The surface covered by this nanobody ran along a helix of its target, a DUF4367 domain-containing protein from Selenomonas, and continued over the adjoining loops and short stretches of strand. It offered a mixture of hydrophobic side chains, charged groups and exposed backbone. Every structure described here was computed, and every effect on binding comes from a calculation on the interface rather than from an experiment.

Target sequence: MKIRIPDWVIYLVILFITVMTMRDTYFYISPQAKQFESTIVDAYMEIPYPTGTVITGPFEIRRKAEHRWLFYRCKSLLTPVELTAFYDNYFQTLGAQKTVSHQTRTQRPPHPRTIVSTSYTYHTEDCVYYISFYKGDVFWTNIFISIRAAADNRLR

Starting nanobody: QVQLVETGGGLVQAGGSLRLSCAASGNLSEFAAVGWYRQAPGKQRELVAAIGFYGSTYYADSVQGRFTISRDNAKNAVYLQMNSLTPEDTAVYFCNAKLLIPGPDPEDSRYWGQGTQVTVSS

Co-folded model of the target and the binder:
């Protein structure tokens, strides 16, 4: 006993698989996503850091749908004020617009908890840079940097 | 101060392989990342591959699966293994290094090599 599948059912299945494959390919290999990733890696290669600063961790790329972010960490002997002055000067040469994106408060006794960070977002023509400064060991300021392409709309 | 020298370019038939080498005058442990860029005649420079201090890597989509970037601290060099070459890979290839600890000028944080020609014949 042999069951024959009608040709029109076979064609519908092939059409469905084709459409689903094209959709999946579009989301995973989108030309926009490829360009975003290239842009943020190139920005990482170009961004400077002042004397007294060392890159302490790898760059990592987060990929979510067509969106791309690059992260890395530094530490510096410079204060947050000095680091702000350095990056303000650098991003001014790129024509950047600066926004303040975060600020933290100190709690008083009897449960003292001090979380101090200074965060800035620099918007350039090509990229958006998020840079956060927070206190590390004794003389060190920790730096967190995140980069995304300016054209990378974050829909979620 | 830091000098980068690319070697290993040349003429190769399509489907062939080349291995580019980027040798530094300093120690590779001084670099946060090394990137390979290429520029074909009449085209803009493009980033092909990059390798970070802790071994993180990036590849352009056009070379993913065909090219492999690696670093060898003992030989103080960064390599780009290029397999399954096509005429579209023909370009001048440049290595670029980003220092872990910058020089006194922000422009001293990143160094370029002179480039090496790769030509892929059909």
């Amino acid at each position: 006993m042999k069951i024959r599948i009608p040709d029109w059912v076979i064609y519908l299945v092939i059409l469905f698989i084709t459409v689903m494959t094209m959709r999946d390919t579009y989301f995973y290999i989108s030309p926009q996503a490829k360009q975003f990733e290239s842009t943020i890696v190139d920005a990482y290669m170009e961004i400077p850091y002042p004397t007294g600063t060392v890159i302490t961790g790898p760059f990592e790329i987060r990929r979510k749908a067509e969106h791309r972010w690059l992260f890395y960490r530094c530490k510096s002997l410079l204060t947050p004020v000095e680091l702000t002055a350095f990056y303000d000067n650098y991003f001014q040469t790129l024509g950047a617009q600066k926004t303040v994106s975060h600020q933290t408060r100190t709690q008083r006794p009897p449960h003292p908890r001090t979380i101090v960070s200074t965060s800035y977002t620099y918007h350039t023509e090509d990229c958006v840079y998020y840079i956060s400064f927070y206190k590390g060991d004794v003389f060190w300021t920790n730096i967190f940097i995140s980069i995304r392409a300016a054209a990378d709309n974050r829909l979620r | 101060q830091v000098q980068l020298v690319e070697t290993g370019g040349g003429l190769v038939q399509a489907g062939g392989s080349l291995r580019l080498s980027c040798a530094a005058s300093g120690n590779l442990s001084e670099f946060a990342a090394v990137g390979w860029y290429r520029q074909a005649p009449g085209k803009q420079r493009e980033l092909v591959a990059a390798i970070g201090f802790y071994g993180s890597t990036y590849y352009a989509d056009s070379v993913q699966g065909r090219f492999t970037i690696s670093r060898d601290n003992a030989k103080n060099a960064v390599y780009l293994q290029m397999n399954s070459l096509t005429p579209e890979d023909t370009a001048v290839y440049f290595c670029n290094a980003k220092l872990l600890i910058p020089g006194p000028d922000p422009e001293d944080s990143r160094y370029w090599g002179q480039g090496t020609q790769v030509t892929v014949s059909s």

Residues are numbered sequentially along each chain, not by an antibody scheme. In the starting model, the nanobody's framework lay against the helix, with Asp61 forming a salt bridge to target Lys34, Leu47 resting on target Val41, and Tyr37 hydrogen bonding to target Asp42. CDR1 met target Met45 and Ile55, CDR2 followed the target from Thr56 to Phe59, and CDR3 covered the end of the helix and the loop beyond it. Each candidate was made from the running best and compared with it, beginning with this design.

The first candidate combined S56K and K98R, and its computed binding was weaker. In CDR2, Ser56 had leaned on target Phe59 and hydrogen bonded to its backbone. In CDR3, Lys98 had hydrogen bonded to the backbone of target Tyr44 and Ile47 while lying against Tyr44, Met45 and Tyr49. The candidate could not be placed reliably on the target, so its new contacts were unknown. Arginine keeps the charge of lysine in a broader group, and lysine is much longer than serine, so either mutation could have spoiled the fit.

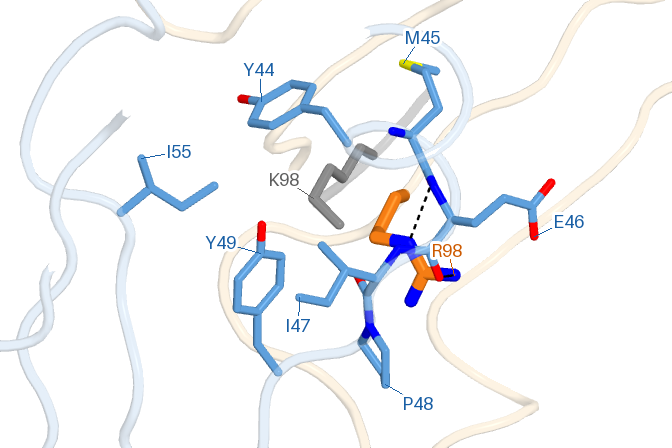
K98R near target Tyr44, Met45, Ile47 and Tyr49, with the old side chain in gray, the new one in orange and target residues in blue. The close-ups each come from a single predicted structure, whose polar contacts are dashed; only those that persist from model to model count as bonds in the text.

Checked in silico, P102T looked like a downgrade in binding. Pro102 of CDR3 had rested against the ring of target Tyr49, and with threonine the model of the complex became uncertain. Proline both stacks well on aromatic rings and restricts the backbone, so the more flexible, polar threonine may have cost contact and loop shape together.

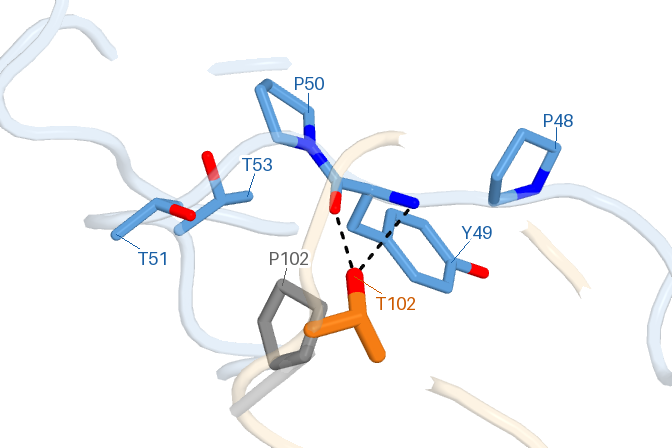
P102T beside target Pro48, Tyr49, Pro50 and Thr51.

With S56H, affinity for the target was predicted to decrease. No dependable binding mode emerged to show what became of the serine's contacts with target Phe59. A rigid imidazole ring may have been unable to reach the backbone that the small hydroxyl had bonded to. The starting design remained the running best.

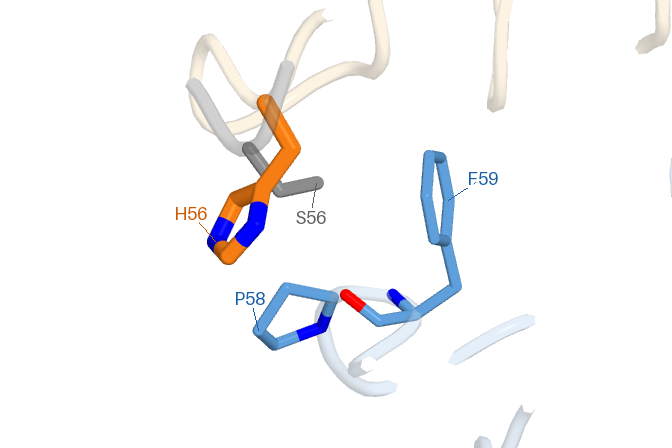
S56H next to target Pro58 and Phe59.

Taken as a pair, V34L and E107S appeared in the model to favor binding. Nanobody residue 34, in CDR1, only grazed target Met45 as either valine or leucine, and residue 107, in CDR3, made no lasting contact in either form. The differences lay elsewhere. Nanobody Ala32 gained contact with target Tyr49, and Tyr54 settled against target Ile55 and hydrogen bonded to its backbone, while Lys98 let go of target Tyr44 and Tyr49. This suggested a small reseating of the loops, though neither mutation could be credited separately. Both were carried into the new running best.

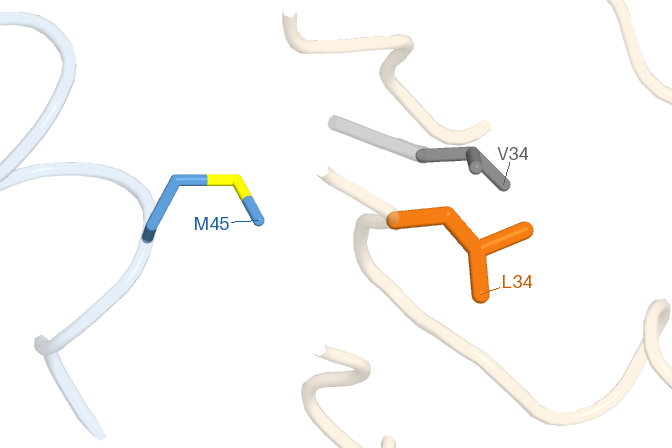
V34L with target Met45.

Computed for G35L with K98S, binding was far weaker. Gly35 of CDR1 had sat just within reach of target Met45, and Lys98 in the running best lay along target Met45 and Glu46, hydrogen bonding to the backbone of the latter. The candidate had no trustworthy position on the target. Leucine may have crowded the methionine, and serine was probably too short to replace the lysine, but the two effects could not be separated.

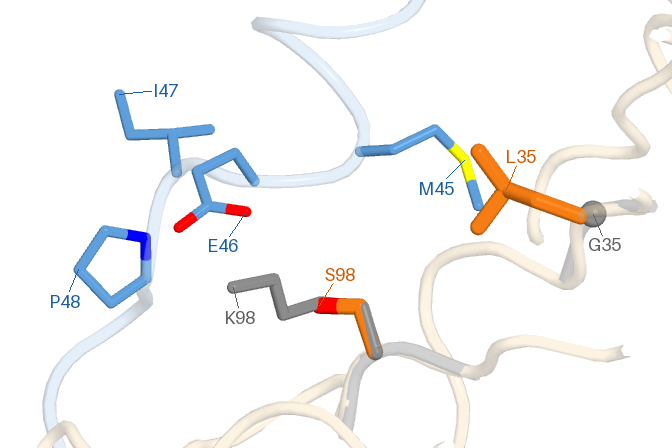
K98S and G35L, laid onto the earlier design's pose, near target Met45, Glu46, Ile47 and Pro48.

An in silico check of G52R suggested a large loss of binding. Gly52 of CDR2 had made only glancing contact with target Tyr44 and Phe59, and the arginine version gave no convincing complex. A glycine with little contact can look like an invitation to fill space. Here, the absence of a side chain may have been what let CDR2 approach the aromatic rings so closely.

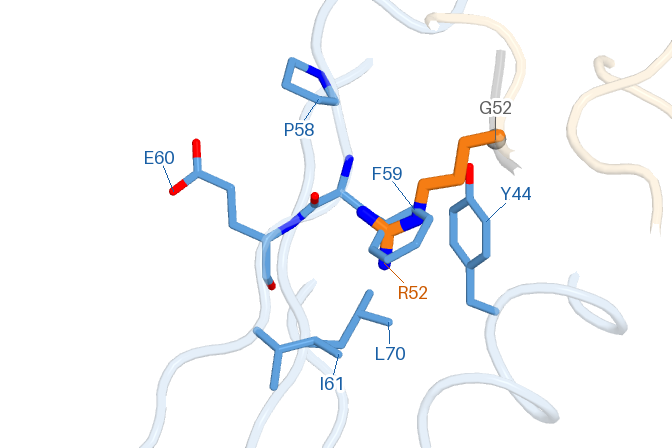
G52R, laid onto the earlier design's pose, among target Tyr44, Pro58, Phe59 and Ile61.

With S56P and K98F together, affinity was expected to fall sharply. Ser56 had touched target Pro58 and Phe59, Lys98 had touched target Met45 and Glu46, and each had hydrogen bonded to the target's backbone. How the candidate would sit was left unresolved. Neither new side chain can form such a bond, and proline could also have bent CDR2, so either or both may have been responsible.

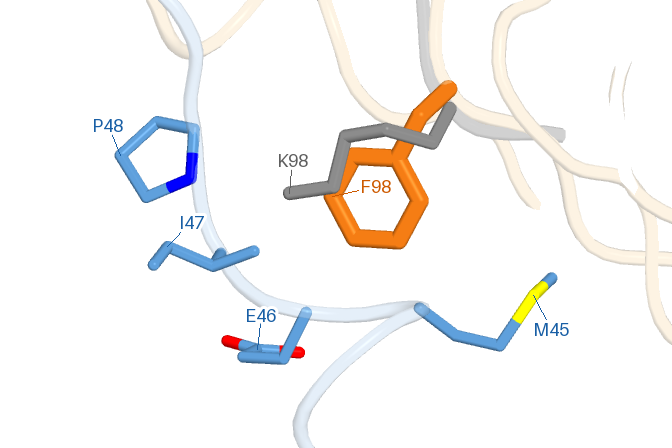
K98F, laid onto the earlier design's pose, beside target Met45, Glu46, Ile47 and Pro48.

Taken on its own, Y54F appeared about neutral for predicted binding. Tyr54 of CDR2 had covered target Ile55, Thr56, Gly57 and Pro58 and hydrogen bonded to the backbone of Ile55. Phenylalanine lost the bond but covered the same stretch. The ring therefore seemed to do most of the work, perhaps because an exposed hydroxyl can bond to water about as well as to the target. The running best kept its tyrosine.

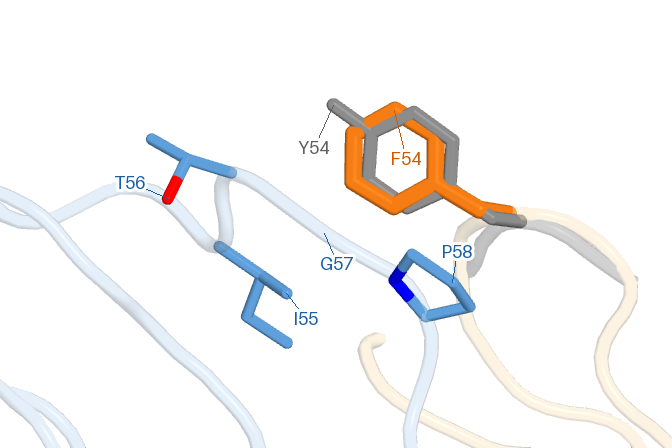
Y54F against target Ile55, Thr56, Gly57 and Pro58.

The computed result for D105T was tighter binding. Neither aspartate nor threonine at this CDR3 position held a lasting contact with the target, so the contacts did not explain the gain. Removing a negative charge might have altered the loop's preferred shape or eased repulsion from the target's acidic residues. D105T joined the running best.

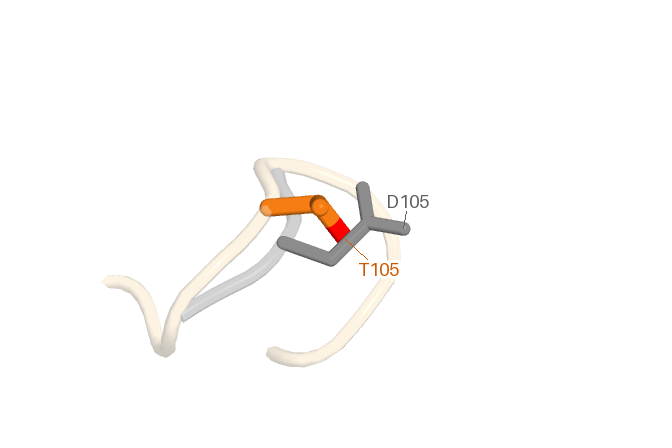
D105T, with no target residue close enough to be drawn.

Checked in silico, S56E looked like an upgrade in binding. Ser56 had been touching target Phe59 and hydrogen bonding to its backbone. Glutamate kept both interactions and also reached target Pro58, while nanobody Lys98 regained its bond to the backbone of target Tyr44. A plausible reading is that this site suits an oxygen able to accept a backbone hydrogen bond, which serine and glutamate offer and the histidine, lysine and proline tried earlier do not. Glutamate also brought a longer stem to lay against the target. It was carried forward.

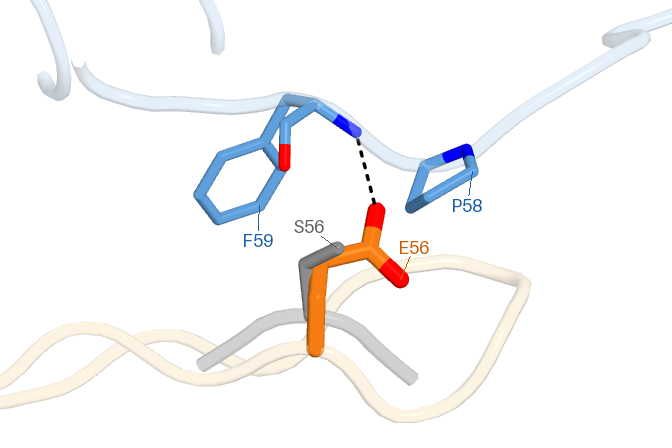
S56E alongside target Pro58 and Phe59.

In the event of Y58T, affinity was predicted to drop steeply. Tyr58 of CDR2 had rested on Glu37 and Val41 of the target helix, and threonine still touched both. Nearby, however, nanobody Tyr54 lost its bond to target Ile55 and its contact with Thr56, and Glu56 came away from target Pro58. A backbone hydrogen bond gained between nanobody Leu99 and target Tyr49 evidently did not compensate. The large ring may have both buried more of the helix and propped the rest of CDR2 in place.

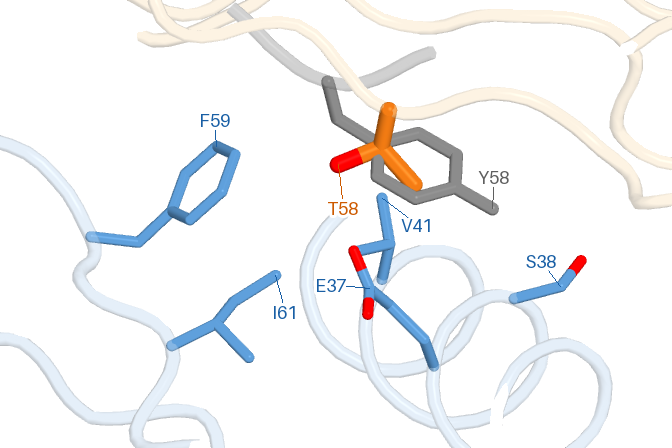
Y58T near target Glu37, Ser38, Val41 and Phe59.

Taken together, G52Y and P104L appeared in the calculation to disfavor binding strongly. Gly52 had just brushed target Phe59, Pro104 of CDR3 had no persistent contact, and the candidate found no well-defined place on the target. Crowding by tyrosine would agree with the result for G52R, although losing the proline could also have loosened CDR3.

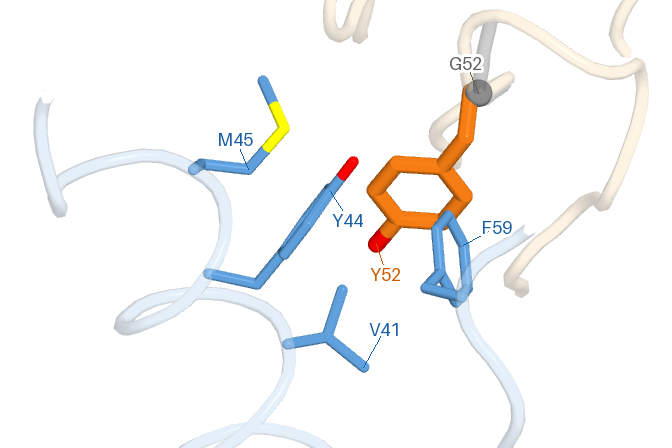
G52Y, laid onto the earlier design's pose, among target Val41, Tyr44, Met45 and Phe59.

For Y58D, the computed binding was much weaker. The tyrosine's contacts with target Glu37 and Val41 gave way to a complex too uncertain to interpret. Aspartate would put a negative charge beside a glutamate and a hydrophobic valine. Since neutral threonine had also fared badly, loss of the ring was the simpler shared explanation, with charge as a possible extra penalty.

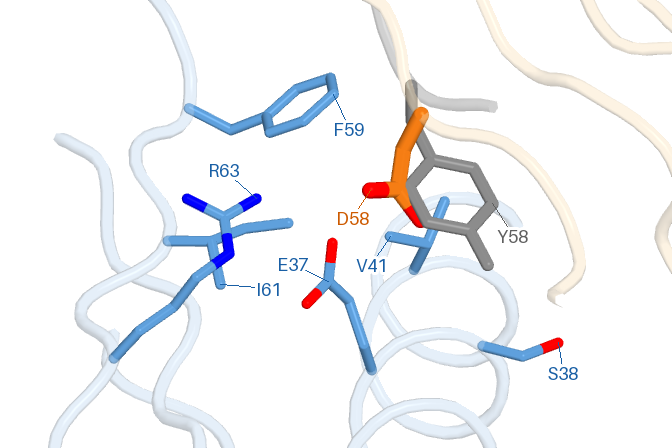
Y58D near target Glu37, Val41, Phe59 and Arg63.

Tested in silico, K98V looked like a major downgrade in binding. Lys98 had been hydrogen bonding to the backbone of target Tyr44 and Ile47 and lying against Met45 and Tyr49, whereas valine kept only the Met45 contact. Backbone carbonyls at the end of a helix are good partners for a positive amino group, and a short hydrocarbon side chain cannot satisfy them. The earlier arginine, serine and phenylalanine results were consistent with a preference for lysine, but only this candidate isolated the position.

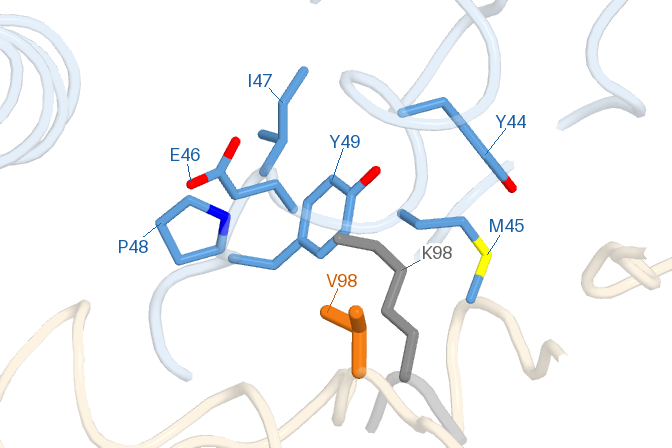
K98V beside target Tyr44, Met45, Ile47 and Tyr49.

With R110Y, affinity was expected to decline. Arg110 of CDR3 had formed salt bridges with target Asp42 and Glu46, hydrogen bonded to the backbone of Met45, and lain against Met45 and Glu46. Tyrosine merely skimmed Glu46. This acidic patch seemed to call for a flexible, positively charged side chain, for which a neutral ring was a poor substitute.

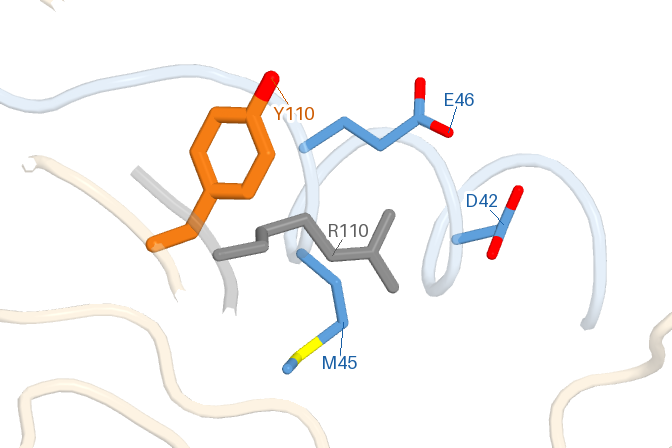
R110Y facing target Asp42, Met45 and Glu46.

On its own, G52L appeared in the model to disfavor binding heavily. The glycine's faint contact with target Phe59 was replaced by no credible arrangement of the two proteins. Leucine would ordinarily suit an aromatic neighbor, so with charged, aromatic and aliphatic replacements all faring badly, lack of room was the likeliest cause.

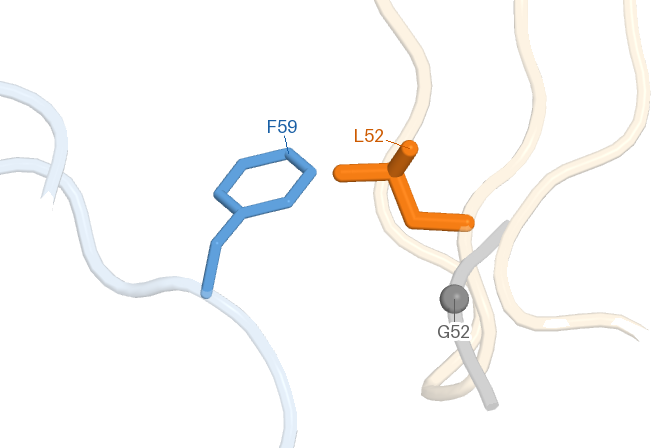
G52L next to target Phe59.

The best design overall carried V34L, S56E, D105T and E107S. Its interface was modelled with confidence, and its predicted binding was far better than that of the starting nanobody.

Final nanobody: QVQLVETGGGLVQAGGSLRLSCAASGNLSEFAALGWYRQAPGKQRELVAAIGFYGETYYADSVQGRFTISRDNAKNAVYLQMNSLTPEDTAVYFCNAKLLIPGPTPSDSRYWGQGTQVTVSS

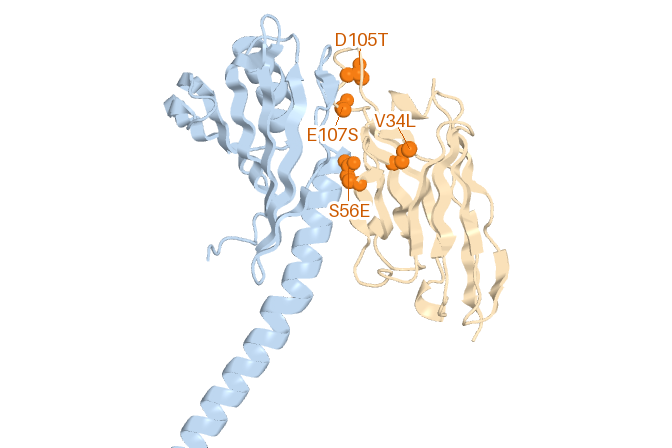
The final complex, with the target in pale blue, the nanobody in pale orange and side chains that differ from the start as orange spheres.

For this target, the predictions favor a binder that grips the end of the helix with positive charges: a lysine at nanobody position 98 for the backbone of target Tyr44 and Ile47, and an arginine at 110 for target Asp42 and Glu46. In CDR2 they favor tyrosine at 58 over target Glu37 and Val41, either tyrosine or phenylalanine at 54 over target Ile55 to Pro58, glutamate at 56 against target Pro58 and Phe59, and glycine at 52. The framework contacts from Tyr37, Leu47 and Asp61 persisted in the final model but were never varied.

The predictions argue against bulk at nanobody position 52, small side chains at 58, histidine at 56, threonine in place of Pro102, and loss of the charge at 98 or 110. They also favor looking beyond the direct contacts, since threonine at 105, and leucine at 34 paired with serine at 107, improved computed binding while making little or no contact with the target.